# Nanobody substitutions against a tetratricopeptide repeat protein

The target is a tetratricopeptide repeat domain protein from Synechococcales.

Target sequence: MEAIRRDACLRNVRLEQLQEQIKRCDAVVEAFPDDPAPRNDRYLLHSLAGNDKAACQDLRQAAKLAKAIPAERLDPQLRSDLEVRQQLCDPAGPAGAPAP

Starting nanobody, numbered sequentially along the chain: EVQLLESGGGEVQPGGSLRLSCAASGSTSIILEDSWYRQAPGKQREWVSTITTNGKIVYAESVKGRFTISRDNAKNTLYLQMSSLRAEDTAVYYCARVILTDDEEWIFPWYWGQGTLVTVKP

A model of the two together, with the target as the first chain:
Amino acid sequence: MEAIRRDACLRNVRLEQLQEQIKRCDAVVEAFPDDPAPRNDRYLLHSLAGNDKAACQDLRQAAKLAKAIPAERLDPQLRSDLEVRQQLCDPAGPAGAPAP
Amino acid sequence: EVQLLESGGGEVQPGGSLRLSCAASGSTSIILEDSWYRQAPGKQREWVSTITTNGKIVYAESVKGRFTISRDNAKNTLYLQMSSLRAEDTAVYYCARVILTDDEEWIFPWYWGQGTLVTVKP
């Protein structure tokens, strides 16, 4: 089986074939099921496609997966992405994100 | 090809105001997210605010009510209006952009400017 690239979700994105790109990203998510990063990437594809429900489902699952990663091992940009995009998905979410 | 240039930083007294600008050149693609980040000396980079393609806006709790993000699509320019500035707002401010590029067909995860320094002096 060909090696699945972790970054394949965001490569070769063609607007006229966006659904095919989402399917390629499905394979990345399946190959790295405990990694929040591919789901954070698929959020962008779903958002681009107008699939807000699916995008936010990916963000919620990515946030859940990120909680299992020790803070020193979690990419700071990924943590920031998840916090920002969760607020975009759930603006009435929990009052006050945890203070730094 | 895509270049982001921040401006508008400087020194200001507490309670003062500044307007930061981020001019983009070479952008011919779909902008998914436009953001401001900041980094104080010796600290990790901190998210400040984001505006999306469809105009959704979110702010970090530490700046909510004091900062306003906006975008002028005709000028390809992102703004951050900062009011009620405090010493803790002292940082280098960066704009960041997530775009779908037309030349590599790639969602480029973060295009960063070089930063503009904001200093709030007592």

All structures and binding outcomes here are computed predictions, not laboratory measurements.

## E33Y

With the starting nanobody as the template, what happens when a CDR1 glutamate becomes tyrosine? E33Y is predicted to destabilize the complex greatly. E33 forms a salt bridge with target R85, and the variant cannot be placed with confidence. A neutral, bulky ring probably makes a poor partner for that arginine.

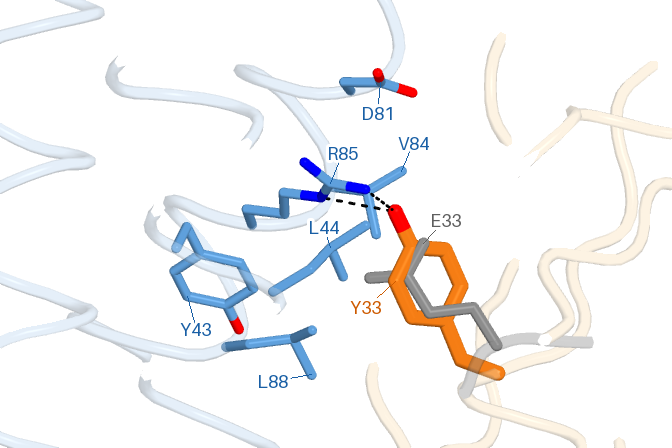
E33Y near target Y43, D81 and R85, with the old side chain gray, the new one orange and target residues blue. Dashes in these pictures mark polar contacts in a single prediction; some don't hold up in repeat predictions, and the text doesn't count them.

## E105D

Does shortening an acidic side chain in CDR3 matter? E105D leaves predicted stability about the same, and the template stays. Aspartate keeps glutamate's salt bridge to target R14 and its backbone hydrogen bond to target V13. Contact with target N12 disappears, as does packing of binder I107 on target V13, at no evident cost.

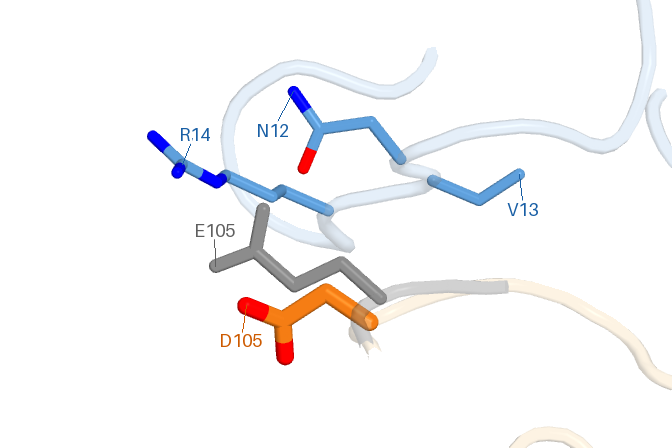
E105D beside target N12, V13 and R14.

## E105N

What if that position loses its charge? E105N also has little predicted effect and is not kept. Asparagine retains the backbone hydrogen bonds to target N12 and V13 but gives up the salt bridge to R14, which therefore seems dispensable. Elsewhere, binder L32 loses contact with target L48.

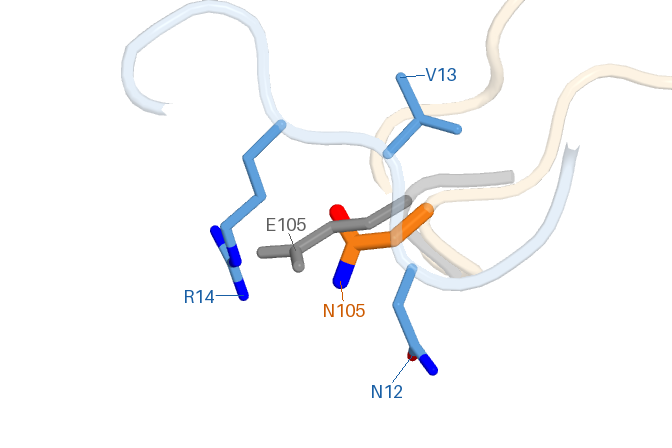
E105N with target N12, V13 and R14.

## L32Y

How does an aromatic ring fare in place of a CDR1 leucine? L32Y is predicted to destabilize the complex. L32 rests against target L44 and L48, a nonpolar patch of helix. Tyrosine may be too large or polar for it, though no reliable pose is available to show this.

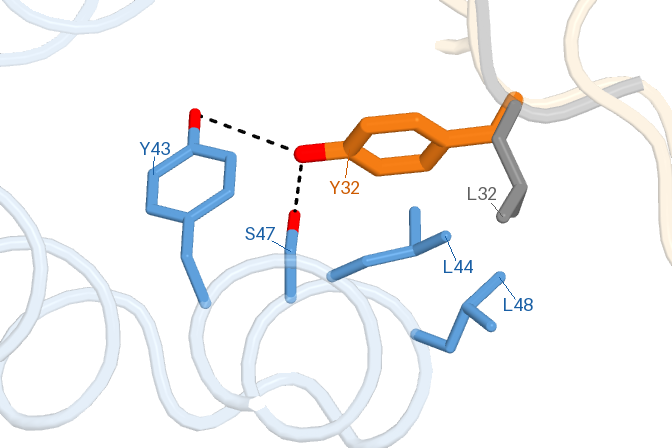
L32Y near target Y43, L44, S47 and L48.

## E33D

What if binder position 33 keeps its charge on a shorter side chain? A large destabilization is predicted for E33D, and the binding geometry becomes uncertain. Charge alone is apparently not enough: glutamate's extra methylene may let it meet target R85 at a better distance or angle.

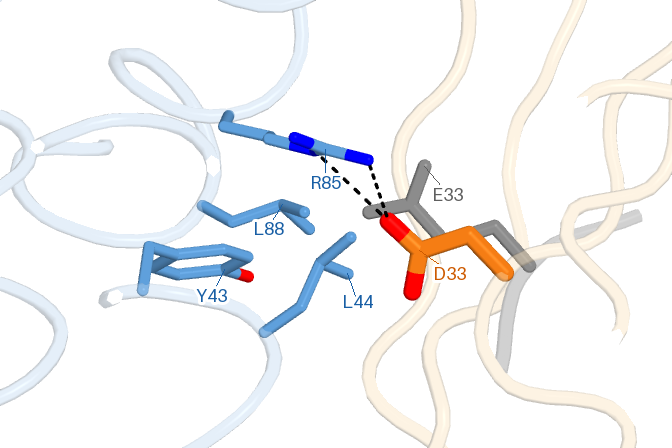
E33D near target Y43, L44, R85 and L88.

## E105S

What does a small serine do at binder position 105? With E105S, predicted stability is essentially unchanged, so the template stays. The backbone hydrogen bonds to target N12 and V13 persist without the R14 salt bridge, and binder V58 gains contact with target P94. All the variants here keep backbone bonding to target V13, suggesting that the main chain matters more than the side chain.

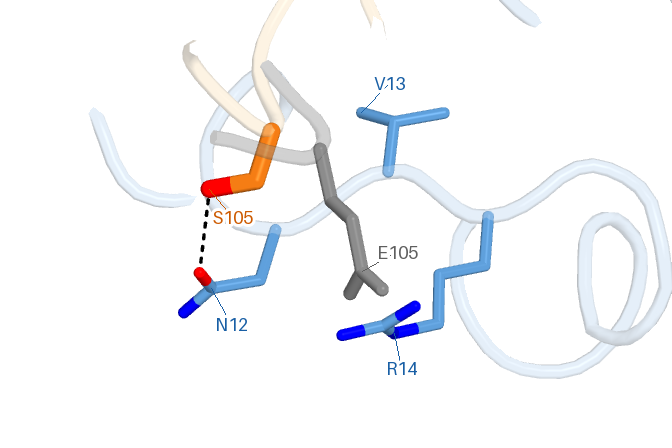
E105S alongside target N12, V13 and R14.

## V58F

How does the complex respond to a larger hydrophobic residue in CDR2? V58F is predicted to destabilize it. Valine lies against target Q87 and L88, whereas the variant has no dependable placement. The ring may be too bulky to sit as closely against this helix.

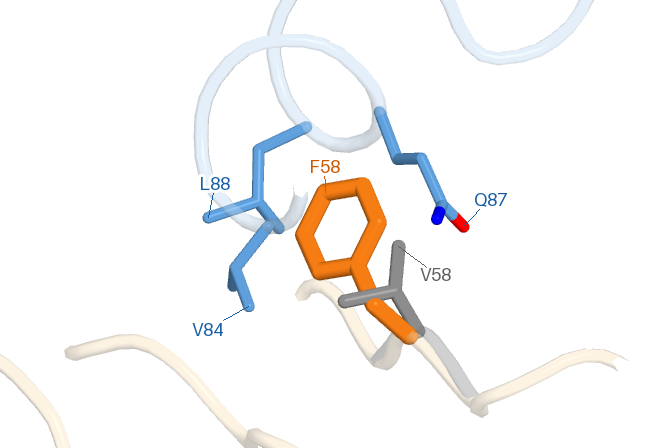
V58F laid onto the earlier design's pose, near target V84, Q87 and L88.

## T50A

What follows from trimming a CDR2 threonine to alanine? T50A is predicted to destabilize the complex severely. T50 touches target V84, and alanine lacks both its methyl and hydroxyl branches. Lost packing is a plausible cause, but the variant's pose is too uncertain to confirm it.

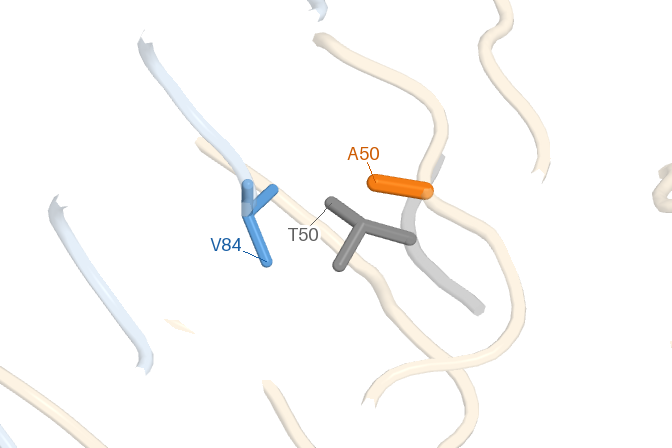
T50A next to target V84.

## F108V

What happens when a CDR3 phenylalanine shrinks to valine? F108V is predicted to stabilize the complex and joins the template. Neither residue has a steady contact with the target, so contacts do not explain the gain. An effect on the loop's shape is one possibility.

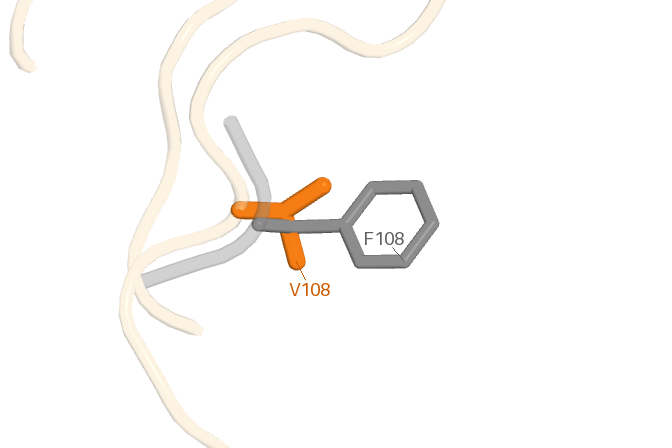
F108V, with no target residue close enough to draw.

## V58M+L100I

How do hydrophobic swaps in CDR2 and CDR3 fare together? V58M+L100I is predicted to destabilize the complex strongly. In the template, V58 meets target Q87 and L88, while L100 covers target V13 and L15. The variant yields no trustworthy pose. Side-chain shape may matter at either site, but the effects cannot be separated.

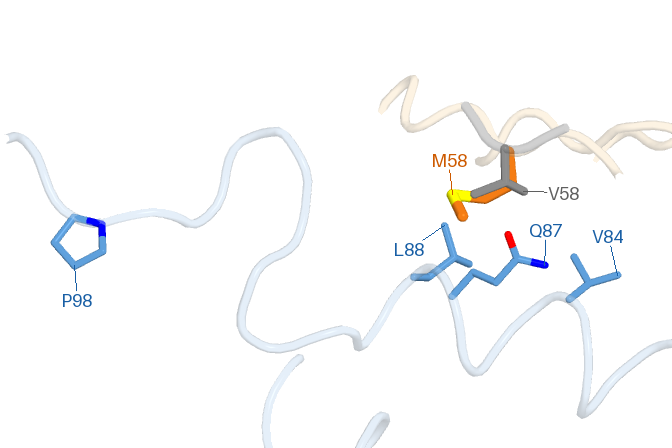
V58M near target V84, Q87, L88 and P98.

## T50F+W110S

What if CDR2 gains an aromatic residue while CDR3 loses one? The prediction for T50F+W110S is a less stable complex. F50 still touches target V84. W110 had packed against target Q77 and D81 and hydrogen-bonded to D81, whereas serine only grazes Q77. That loss is a likely contributor, although this trial does not isolate it.

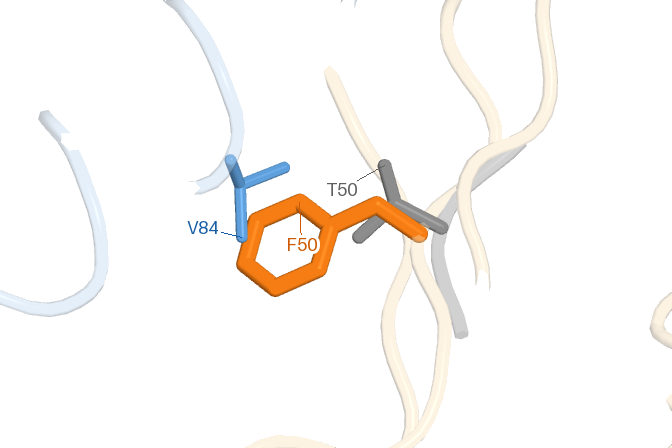
T50F beside target V84.

## V98W

What does tryptophan do at the base of CDR3? V98W is predicted to destabilize the complex sharply. The compact valine sits against target L44, and with tryptophan no clear binding arrangement emerges. The large indole probably crowds the space between the proteins.

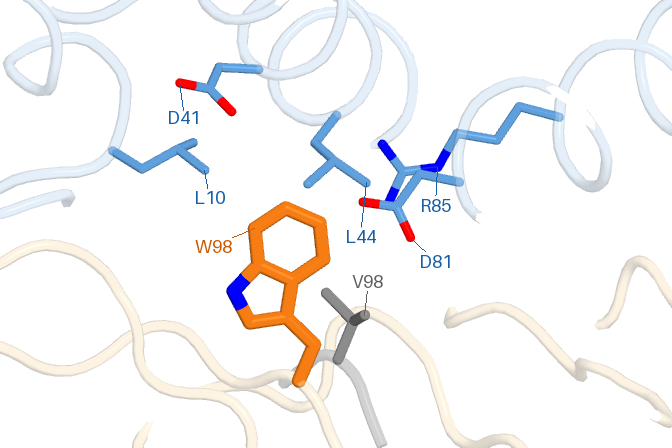
V98W near target L10, D41, L44, D81 and R85.

## E33D+V58F

How do these substitutions behave in combination? E33D+V58F is predicted to destabilize the complex greatly. D33 keeps the salt bridge to target R85, so merely forming that bridge does not ensure a good fit. F58 contacts target L88 but no longer Q87. Binder Y37 loses its hydrogen bond to target Q77 while binder N54 gains one to target D52, hinting at a shifted interface.

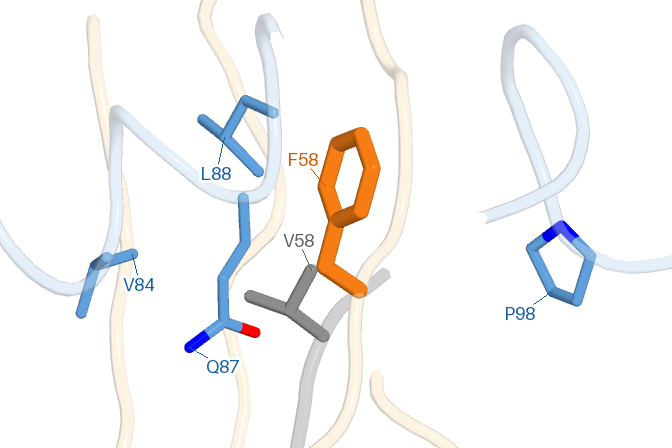
V58F, from the combined variant, near target V84, Q87 and L88.

## I107V

Does removing a single carbon from a CDR3 isoleucine make a difference? I107V is predicted to destabilize the complex. Isoleucine spans target L10, V13 and L44. Valine makes a backbone hydrogen bond with L10 but packs only against that residue, so it seems too short to cover the hydrophobic patch.

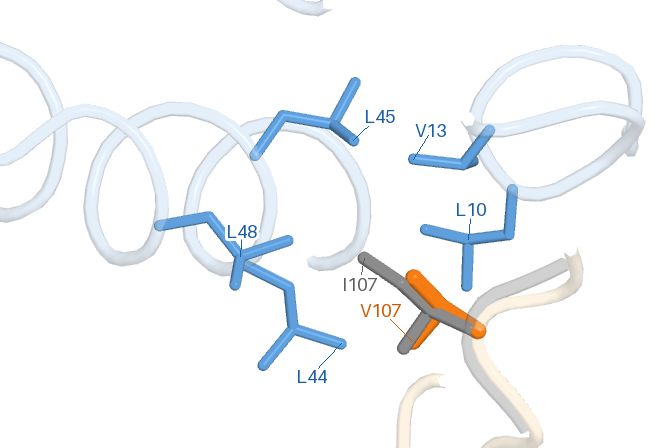
I107V near target L10, V13 and L44.

## T50F+E104Y

What comes of adding aromatic rings to both CDR2 and CDR3? T50F+E104Y lowers the predicted stability of the complex. F50 reaches beyond target V84 to R85 and L88, and Y104 brushes target N12 and V13, where glutamate had no steady contact. Binder E33 gains a hydrogen bond to target Y43. However, binder L32, Y37 and W106 lose their respective contacts with target L44, S80 and R11. Local gains may come at the expense of the wider fit.

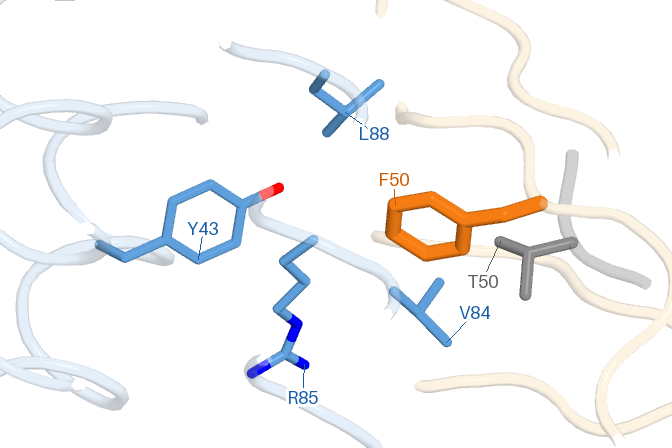
T50F with target Y43, V84, R85 and L88.

## T53R+W106G

What if CDR2 gains an arginine and a CDR3 tryptophan becomes glycine? T53R+W106G is predicted to stabilize the complex, and both substitutions join F108V in the template. T53 had no lasting target contact, but the long arginine reaches target L48. Glycine gives up tryptophan's packing on target L10 and R11 and only skims L10, N12 and V13. The gain could reflect the new contact, a freer CDR3 backbone, or both.

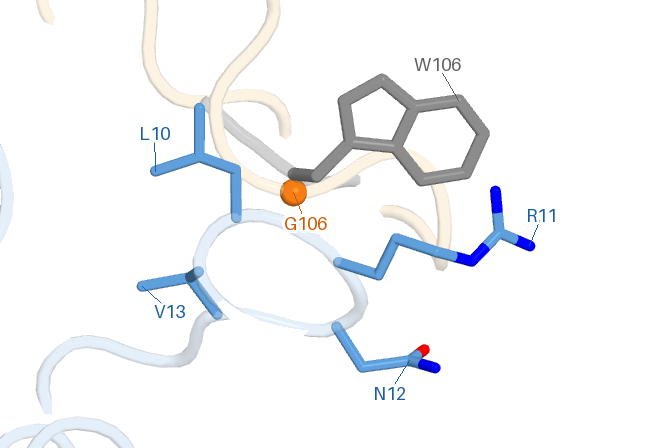
W106G beside target L10, R11, N12 and V13.

## T101W+I107Y

How does CDR3 respond to a pair of large aromatic residues? T101W+I107Y is predicted to destabilize the complex heavily. W101 adds only a glancing contact with target V13. I107 had packed against target L10, V13 and L44 and bonded to the L10 backbone, while tyrosine hardly reaches L10. Binder V98 also loses target L44, and binder W110 loses its hydrogen bond to target D81. New contacts with target E83, Q87 and L88 apparently do not compensate.

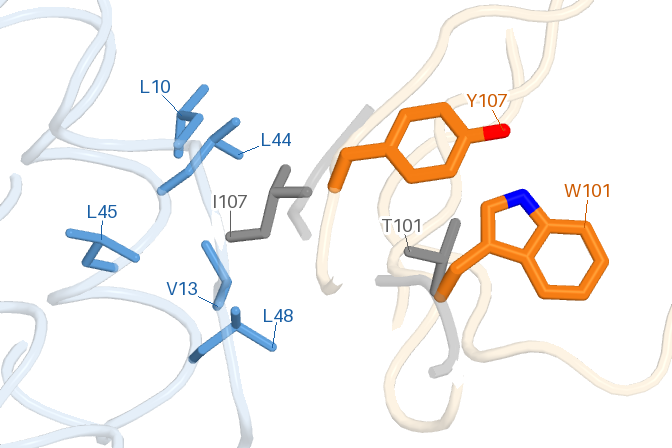
T101W+I107Y near target L10, V13 and L44.

## T28I

What is the effect of making a CDR1 threonine nonpolar? T28I is predicted to stabilize the complex and enters the template. Neither side chain touches the target steadily, so the effect is probably indirect. Binder I30 gains packing on target L48 and binder E33 gains a hydrogen bond to target Y43, while binder I107 loses target L44. CDR1 may settle into a more favorable position.

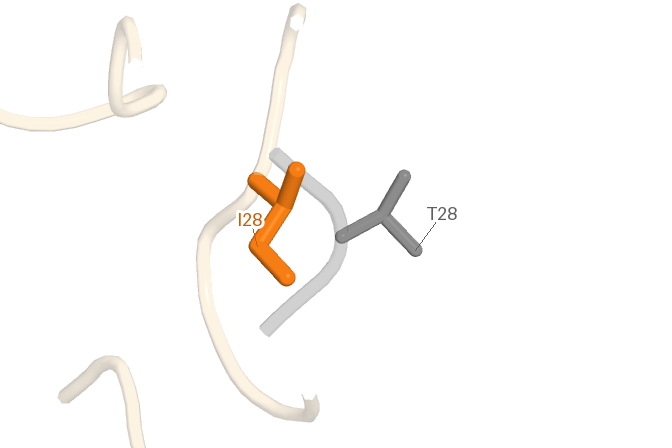
T28I, with no target residue near enough to be shown.

## N54G

Does removing an asparagine side chain from CDR2 change anything? N54G is predicted to leave stability about where it was, and it is not carried forward. N54 makes only faint contact with target D52, and glycine makes no steady contact, suggesting that this interaction contributes little.

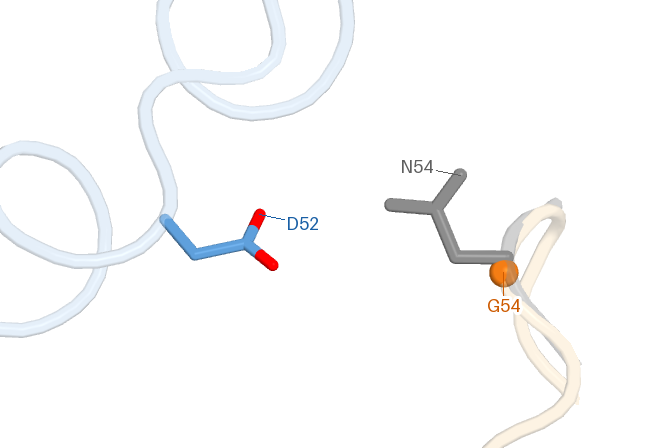
N54G near target D52.

## T28I+T53R+W106G+F108V

The best design carries these four substitutions and is predicted to form a far more stable complex than the starting nanobody.

Final sequence: EVQLLESGGGEVQPGGSLRLSCAASGSISIILEDSWYRQAPGKQREWVSTITRNGKIVYAESVKGRFTISRDNAKNTLYLQMSSLRAEDTAVYYCARVILTDDEEGIVPWYWGQGTLVTVKP

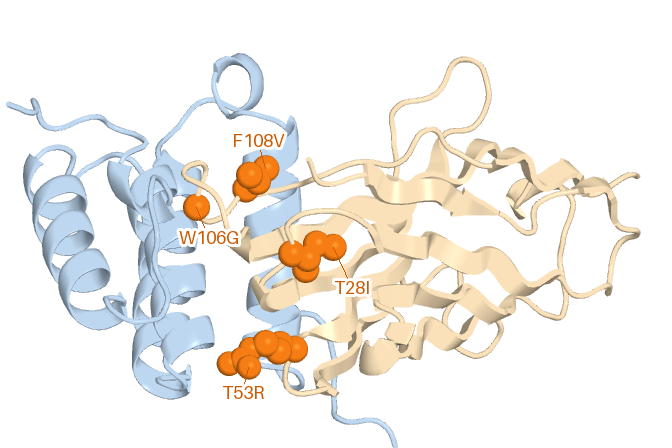
The whole final complex, with the target pale blue, the binder pale orange and side chains that differ from the start as orange spheres.

## What this target wants from a binder

The predictions favor aliphatic side chains against target L10, V13, L15, L44 and L48, supplied by binder I30, L32, V98, L100 and I107. At position 107, isoleucine does better than valine. Binder W47, T50, T52 and V58 cover the helical surface formed by target V84, Q87 and L88.

Among polar contacts, the clearest preference is for glutamate at binder position 33, which pairs with target R85 and hydrogen-bonds to Y43. Binder W110 offers both a broad ring and a hydrogen bond to target D81, while framework Y37 and R45 bond to target Q77.

The predictions also favor binder I28 and V108, neither in steady contact with the target, and R53 with G106 as a pair. Position 105 tolerates smaller polar residues, and position 54 tolerates glycine. They disfavor aromatic residues at binder positions 32, 33, 58 and 98, and shorter side chains at 33, 50 and 107. F50, M58, I100, W101, Y104, Y107 and S110 appear only in paired substitutions predicted to destabilize the complex, so their individual effects remain uncertain.